# Nanobody side chains at the surface of African swine fever virus MGF 100-1R

The nanobody covers a patch of MGF 100-1R, an African swine fever virus protein, made up of a short helix, the loop leading into it and several nearby strands. The surface is rich in tyrosine, methionine and leucine, with an arginine on the helix. All structures and outcomes here are a model's predictions, and none is a laboratory measurement.

Target sequence: MVRLFHNPIKCLFYRGSRKTREKKLRKSLKKLNFYHPPGDCCQIYRLLENVPGGTYFITENMTNELIMIVKDSVDKKIKSVKLNFYGSYIKIHQHYYINIYMYLMRYTQIYKYPLICFNKYSYCNS

Starting nanobody: QVQLVETGGGSVQAGDSLTLSCAASERNVRIVFIGWYRQVPGKEREPVAALQVSSGEANYADSVEGRFTISRDNAKNTMYLRMSSLKPEDTAVYYCAALTAEGYGSFLSYWGQGTQVTVSS

The predicted pose of the binder on its target:
């Protein structure tokens, strides 16, 4: 075994600065089919007035922070969670997730109800 | 209902390799996302690796990047986690998980019961 293959430059380059990875993650979340354009509090309540419990989407609040909005399936109240970033991780409270789907997996495990992608009907069905 | 069963755990020494398997029951459900988590007693489960089924895109925790590889056998409905250059801090119960499409845009997650990996120095 020779020592000539010690530095895969490609891997080091893609692991760039923490801020660069956060920017890339932020952009990827805005491209998801359950990302909805920013709205104010009243608009959020109108969007969720007649949807089933478990309906969720991602949006930006008025200070451009990414948030996940969910209509709780048990109490039917609108809940929100701030999506913070640390490198390639999404940080929610004190927990770290390597992508949004890993968070959704934990969410449905903890809260015991299905999540339903909010859309204007067609986007989440594909 | 999908049943997930992990196998392949065990005790190894630091620097060794180990491959975990996760077999899904034969149900007519559409798995769209697959993940591995691990848990040390007294701590919350933490994500290790994830695979998007349609694209084959994989993501890894920083602590395992370059050492672990998630993969799926399309024919056998089985997910794998190949772990190389194992360290004592990789000691944990490893859980596989799947996110299924449940019709009309809803989804659920299914979880295995876990398999122990112990890495001695």
């Amino acid at each position: 075994m020779v020592r000539l293959f010690h530095n895969p430059i490609k891997c080091l380059f893609y692991r760039g600065s923490r801020k660069t990875r956060e920017k890339k993650l932020r952009k990827s979340l805005k491209k998801l089919n359950f990302y909805h354009p920013p709205g104010d509090c009243c608009q959020i309540y109108r969007l969720l007035e007649n949807v089933p419990g478990g309906t969720y989407f991602i949006t930006e609040n008025m200070t451009n922070e990414l948030i996940m909005i969910v209509k709780d399936s048990v109490d039917k109240k609108i809940k929100s969670v701030k999506l913070n970033f640390y490198g390639s991780y999404i940080k929610i409270h004190q927990h770290y997730y390597i992508n949004i789907y890993m968070y959704l997996m934990r969410y449905t495990q903890i809260y015991k109800y299905p999540l339903i992608c909010f859309n204007k009907y067609s986007y989440c069905n594909s | 209902q999908v049943q997930l069963v992990e196998t392949g755990g065990g005790s190894v020494q630091a620097g060794d390799s180990l491959t975990l398997s996760c077999a899904a029951s034969e149900r007519n459900v559409r798995i769209v996302f697959i993940g591995w988590y691990r848990q040390v007693p007294g701590k919350e489960r933490e994500p290790v690796a994830a695979l998007q089924v349609s694209s084959g895109e994989a993501n890894y925790a920083d602590s395992v990047e370059g050492r672990f590889t998630i993969s799926r056998d399309n024919a056998k409905n089985t997910m794998y986690l190949r772990m190389s250059s194992l360290k004592p801090e990789d000691t944990a119960v490893y859980y596989c998980a799947a996110l299924t499409a449940e019709g009309y845009g809803s989804f659920l997650s299914y979880w295995g019961q876990g398999t122990q990996v112990t890495v001695s120095s």

Residues are numbered sequentially along each chain, without an antibody numbering scheme. At the start, the binder's framework, CDR1 and CDR2 meet the target's helix and the loop around I98, while CDR3 reaches from the helix to target P114 and L115. Each step is compared with the reference, meaning the best design up to that point.

## The CDR3 edge and the face over the helix

If you make L108I in this binder, predicted binding goes down sharply. Binder L108, in CDR3, rests against target P114, and the isoleucine variant cannot be placed reliably on the target. Isoleucine is just as hydrophobic but branches closer to the backbone, so shape may matter in this setting. Without a dependable structure, that remains a guess.

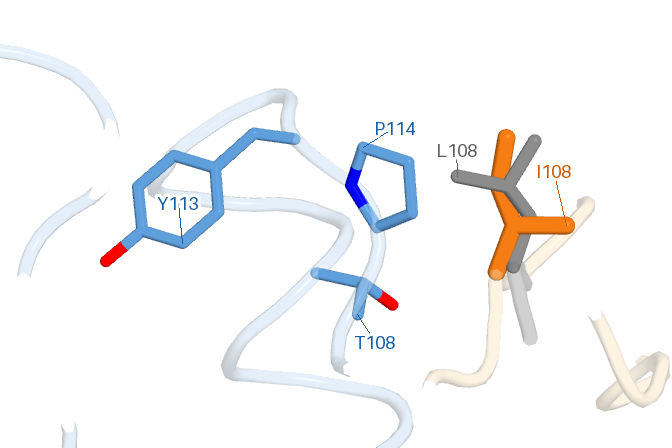
L108I laid onto the earlier design's pose near target T108, Y113 and P114, with the old side chain gray, the new one orange and target residues blue. Only one of the repeated predictions is pictured each time, with dashes for its possible hydrogen bonds; the text counts only contacts that most of the models share.

Variant G35R behaves as a badly compromised binder in the model. Binder G35, in CDR1, only grazes target M102 and M105, and the arginine version finds no convincing binding position. Glycine probably leaves room for those methionines, whereas a long, charged side chain would crowd a hydrophobic spot.

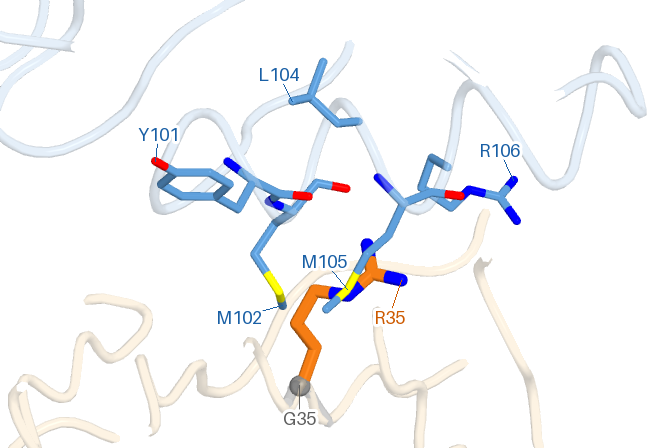
G35R laid onto the earlier design's pose near target Y101, M102, M105 and R106.

When N59D+Y104H+L108R is modeled, the complex is strongly destabilized. In the reference, N59 of CDR2 lies against target I98 and hydrogen-bonds to target N99. In CDR3, Y104 has no lasting contact and L108 covers target P114. The variant puts charges at two uncharged contact sites, which could be costly, but its placement is uncertain and no single change can be blamed.

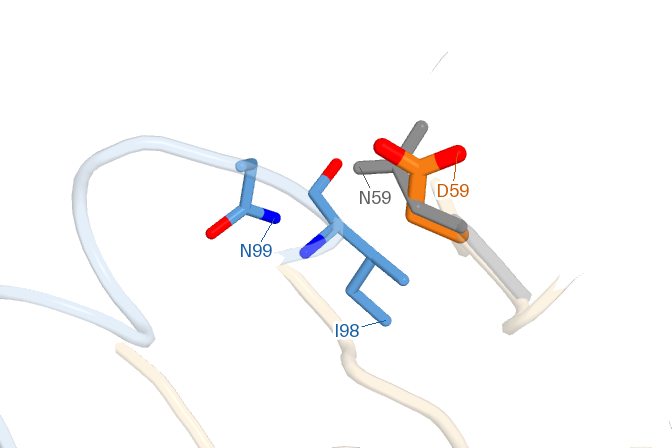
N59D laid onto the earlier design's pose beside target I98 and N99.

## Along the CDR3 loop

As far as predicted binding goes, S106L is detrimental. Binder S106 brushes target L115 and I116, while the leucine settles against target P114. Elsewhere, the binder picks up contacts with target M102, N99 and Y101, but its Y37 loses touch with target R106 and its P47 with target Y96. The larger side chain seems to gain local packing at the price of disturbing the wider fit.

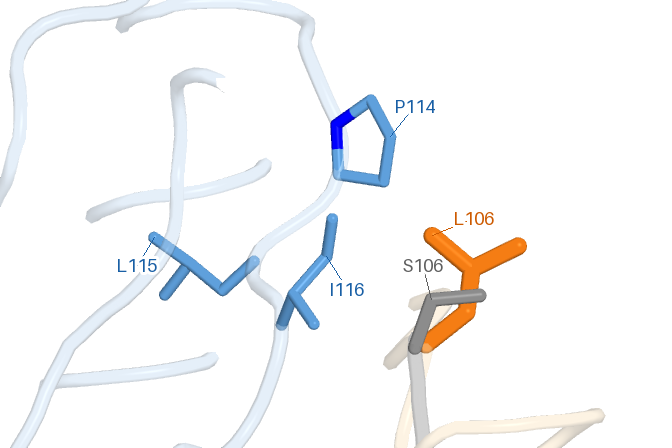
S106L beside target P114, L115 and I116.

If you make F107Y, expected binding drops steeply. The ring of binder F107 sits against target Y56 and L104, and its backbone hydrogen-bonds to the backbone of target L115. With tyrosine, the model has no trustworthy arrangement for the complex. The extra hydroxyl may be hard to accommodate at the tip of the ring, though the contacts cannot confirm this.

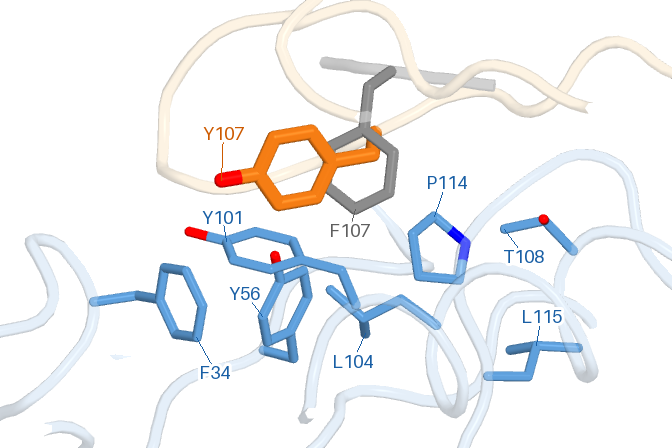
F107Y with neighboring target residues including Y56, L104 and L115.

Variant A101K comes out as an improved binder in the prediction. Neither alanine nor lysine at this CDR3 position touches the target consistently. The one notable difference is the loss of a salt bridge between binder E44 and target R106, so the contacts do not explain the gain. A101K is carried forward into the reference.

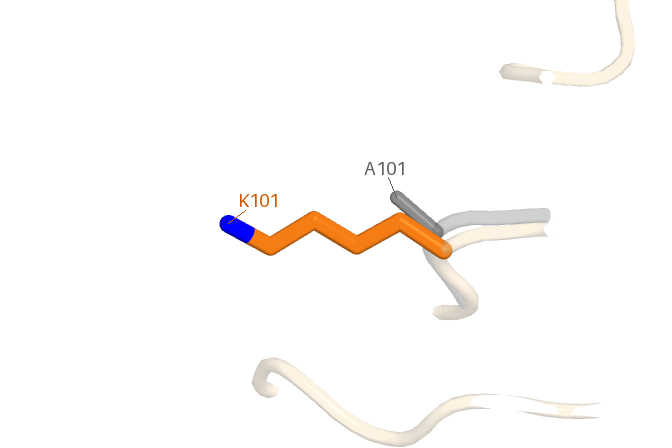
A101K, with no target residue close enough to be drawn.

When F107E is modeled on this reference, the complex is greatly destabilized. Binder F107 holds the backbone hydrogen bond to target L115, while the glutamate variant has no dependable placement. Trading an aromatic ring for a flexible acid may unsettle this stretch of CDR3 in the present sequence.

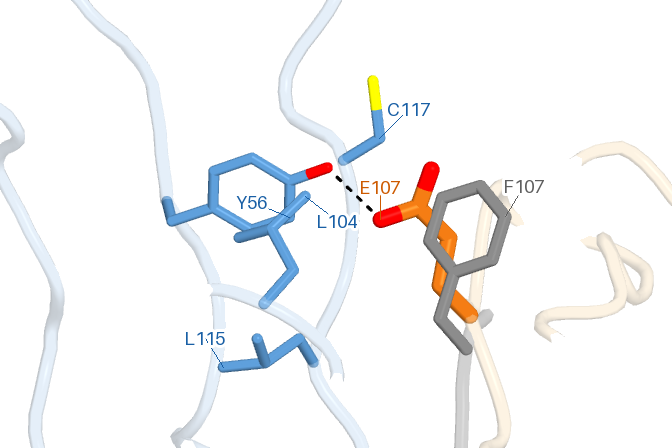
F107E near target Y56, L104, L115 and C117.

For predicted binding, S106A is neutral. Alanine skims target P114, L115 and I116 just as serine does, and the salt bridge from binder E44 to target R106 returns without a clear benefit. Together with the leucine result, this suggests that small size matters more here than the hydroxyl. The reference keeps serine.

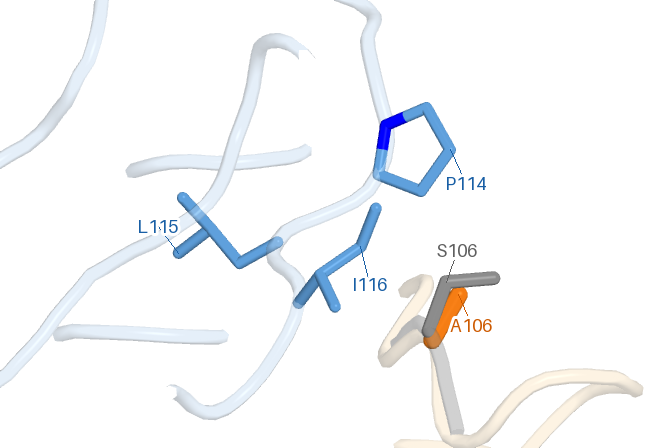
S106A beside target P114, L115 and I116.

If you make L108N, modeled binding falls a long way. Binder L108 again starts against target P114, and the replacement leaves the docking uncertain. Asparagine is roughly leucine-shaped, but its polar amide is plausibly a poorer partner for a proline ring, which offers no hydrogen-bond donor.

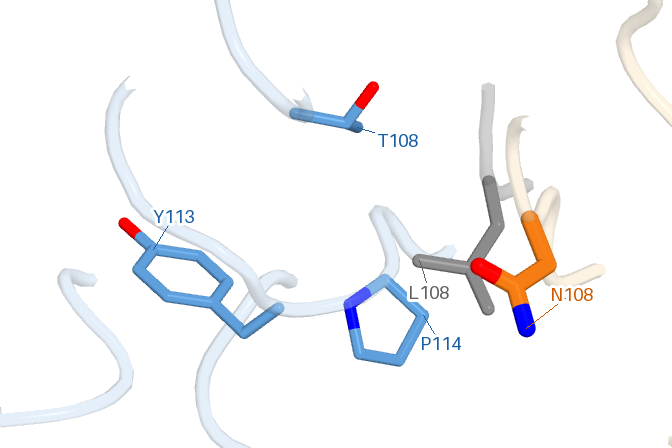
L108N near target T108, Y113 and P114.

Variant L108F is predicted to be a much weaker binder. The leucine contact with target P114 gives way to a complex the model cannot resolve with confidence. Aromatic rings often stack well on proline, so the trouble may be the space available. Hydrophobicity alone does not appear to be enough.

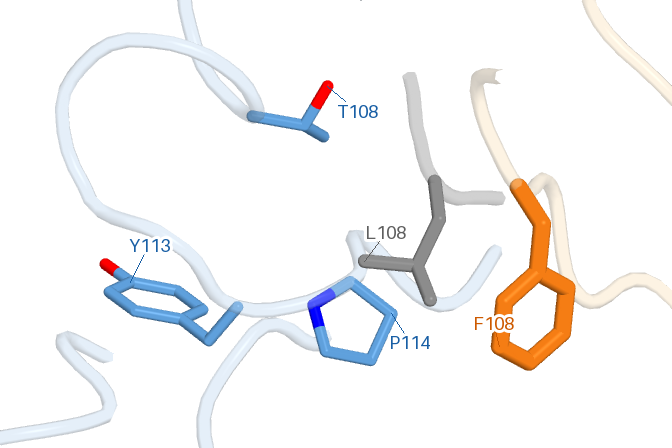
L108F near target T108, Y113 and P114.

## Where CDR1 and CDR3 flank the helix

When I34V+F107I+L108D is modeled, the complex is destabilized. In CDR1, shortening I34 to valine removes a glancing contact with target M105. Binder I107 keeps the backbone bond to target L115 and touches target Y56, while D108 only just reaches target P114. Some packing appears around target M102 and N99, but binder Y37 loses its hydrogen bond to the target M102 backbone and its contact with target R106.

The loss cannot be assigned to one change. Still, it is milder than those from the single replacements at binder 107 and 108, a hint that these positions depend on their neighbors.

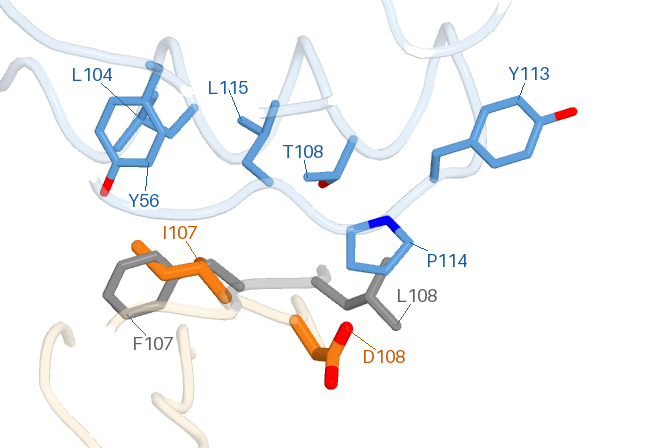
F107I and L108D among target residues including Y56, L104, P114 and L115.

In terms of predicted binding, S109R is highly detrimental. Binder S109, in CDR3, nestles against target M105 and hydrogen-bonds both to its backbone and to target T108. Arginine retains the M105 interactions but loses the bonds to T108. The whole binder shifts, and its Y37 gives up the bond to the target M102 backbone. The serine site probably has too little room for so long a side chain.

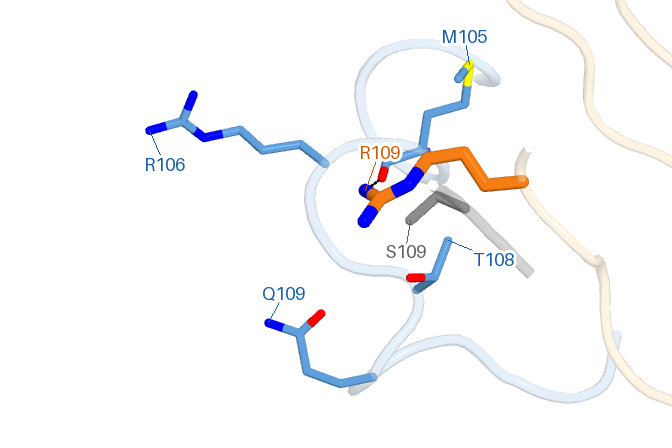
S109R beside target M105, R106, T108 and Q109.

If you make F33N+S106A+L108I, predicted binding goes up. In CDR1, F33 leans on target Y101. The asparagine keeps that contact, touches target M105 and hydrogen-bonds to target N99, a natural pairing of amides. Binder A106 stays at the fringe, and I108 lies against target P114 as leucine did. Elsewhere, binder Q52 and A97 gain contacts with target Y101 and M105 respectively, while binder P47 leaves target Y96 and Y97.

It is tempting to credit F33N, since S106A alone is neutral and L108I alone does badly in the starting design. But F33N is never tested by itself, and the changes may work together. All three enter the reference.

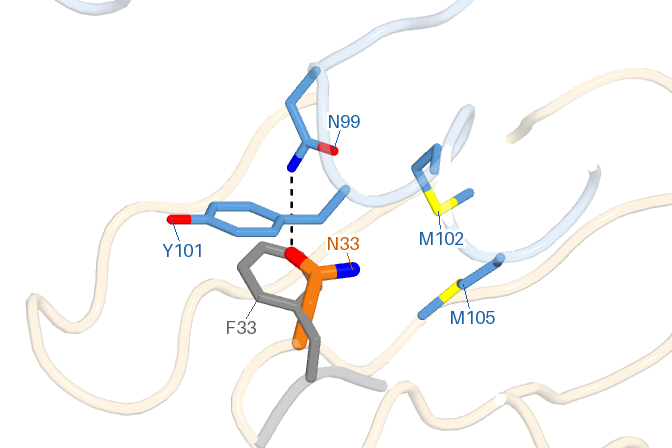
F33N beside target N99, Y101, M102 and M105.

## CDR3 between the helix and the strands

Variant S109N behaves as a severely compromised binder in the model. The serine's hydrogen bonds to target M105 and T108 are present in the reference, but the asparagine variant has no reliable docking. Asparagine can also hydrogen-bond, so this result and the arginine one suggest that the site needs serine's short reach as well as its polarity.

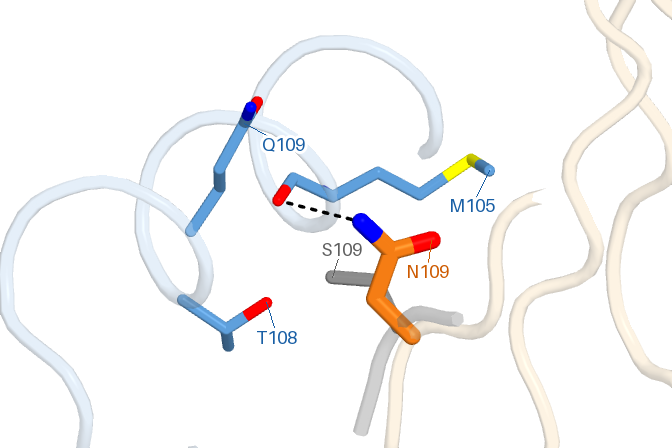
S109N near target M105, T108 and Q109.

When F107E is modeled on the current reference, the complex is stabilized. Binder F107 contacts target Y56 and L104. Glutamate gives up L104, stays against Y56 and adds a hydrogen bond to it, as suits a carboxylate beside a tyrosine hydroxyl. The backbone bond to target L115 survives. Meanwhile, binder N33 loses its bond to target N99 and its contact with target M105, and binder Q52 leaves target Y101.

The same change is very damaging before F33N+S106A+L108I is added. Those changes presumably let the loop present glutamate to Y56, though the contacts do not show how. F107E is carried forward.

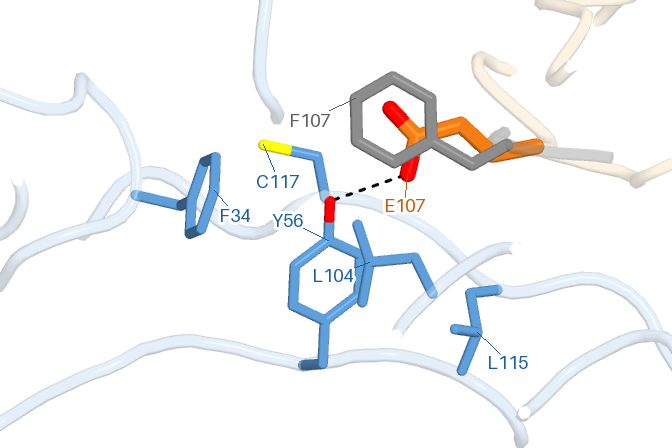
F107E among target F34, Y56, L104, L115 and C117.

## What this target wants from a binder

The best design overall carries F33N+A101K+S106A+F107E+L108I. It has a confidently modeled interface and is predicted to bind far better than the start.

Final nanobody: QVQLVETGGGSVQAGDSLTLSCAASERNVRIVNIGWYRQVPGKEREPVAALQVSSGEANYADSVEGRFTISRDNAKNTMYLRMSSLKPEDTAVYYCAALTKEGYGAEISYWGQGTQVTVSS

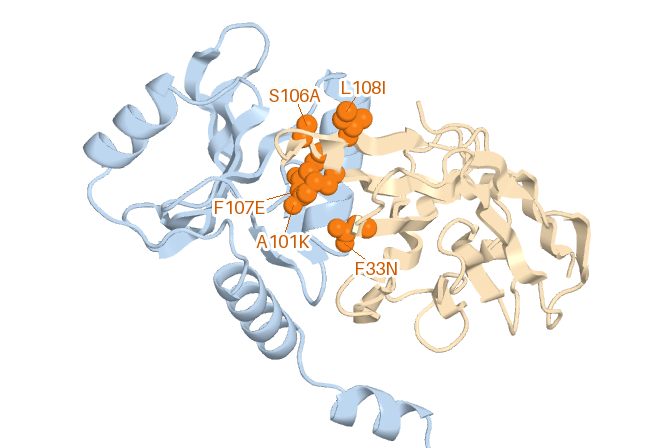
The whole final complex, with the target pale blue, the binder pale orange and side chains that differ from the start shown as orange spheres.

The predictions favor a binder that covers the target helix with hydrophobic and aromatic side chains. Binder Y37 meets target M102 and R106, binder L99 meets target Y101, L104 and M105, and binder W111 meets target M105, R106 and Q109. Binder P47, A50 and N59 gather around target I98. These binder positions are never varied alone, so their importance is inferred from the structures.

In CDR3, the models prefer serine at 109 for bonding to target M105 and T108, an aliphatic residue at 108 against target P114, and a small residue at 106. Position 107 pairs its backbone with target L115 and offers its side chain to target Y56. Phenylalanine with leucine serves at 107 and 108 in the starting sequence, while glutamate with isoleucine is favored in the company of binder N33, K101 and A106.

The predictions argue against arginine at binder 35, larger side chains at 106 and 109, tyrosine at 107, and asparagine or phenylalanine at 108. Those verdicts belong to the sequences tested, since both L108I and F107E do badly in one background and still appear in the best design.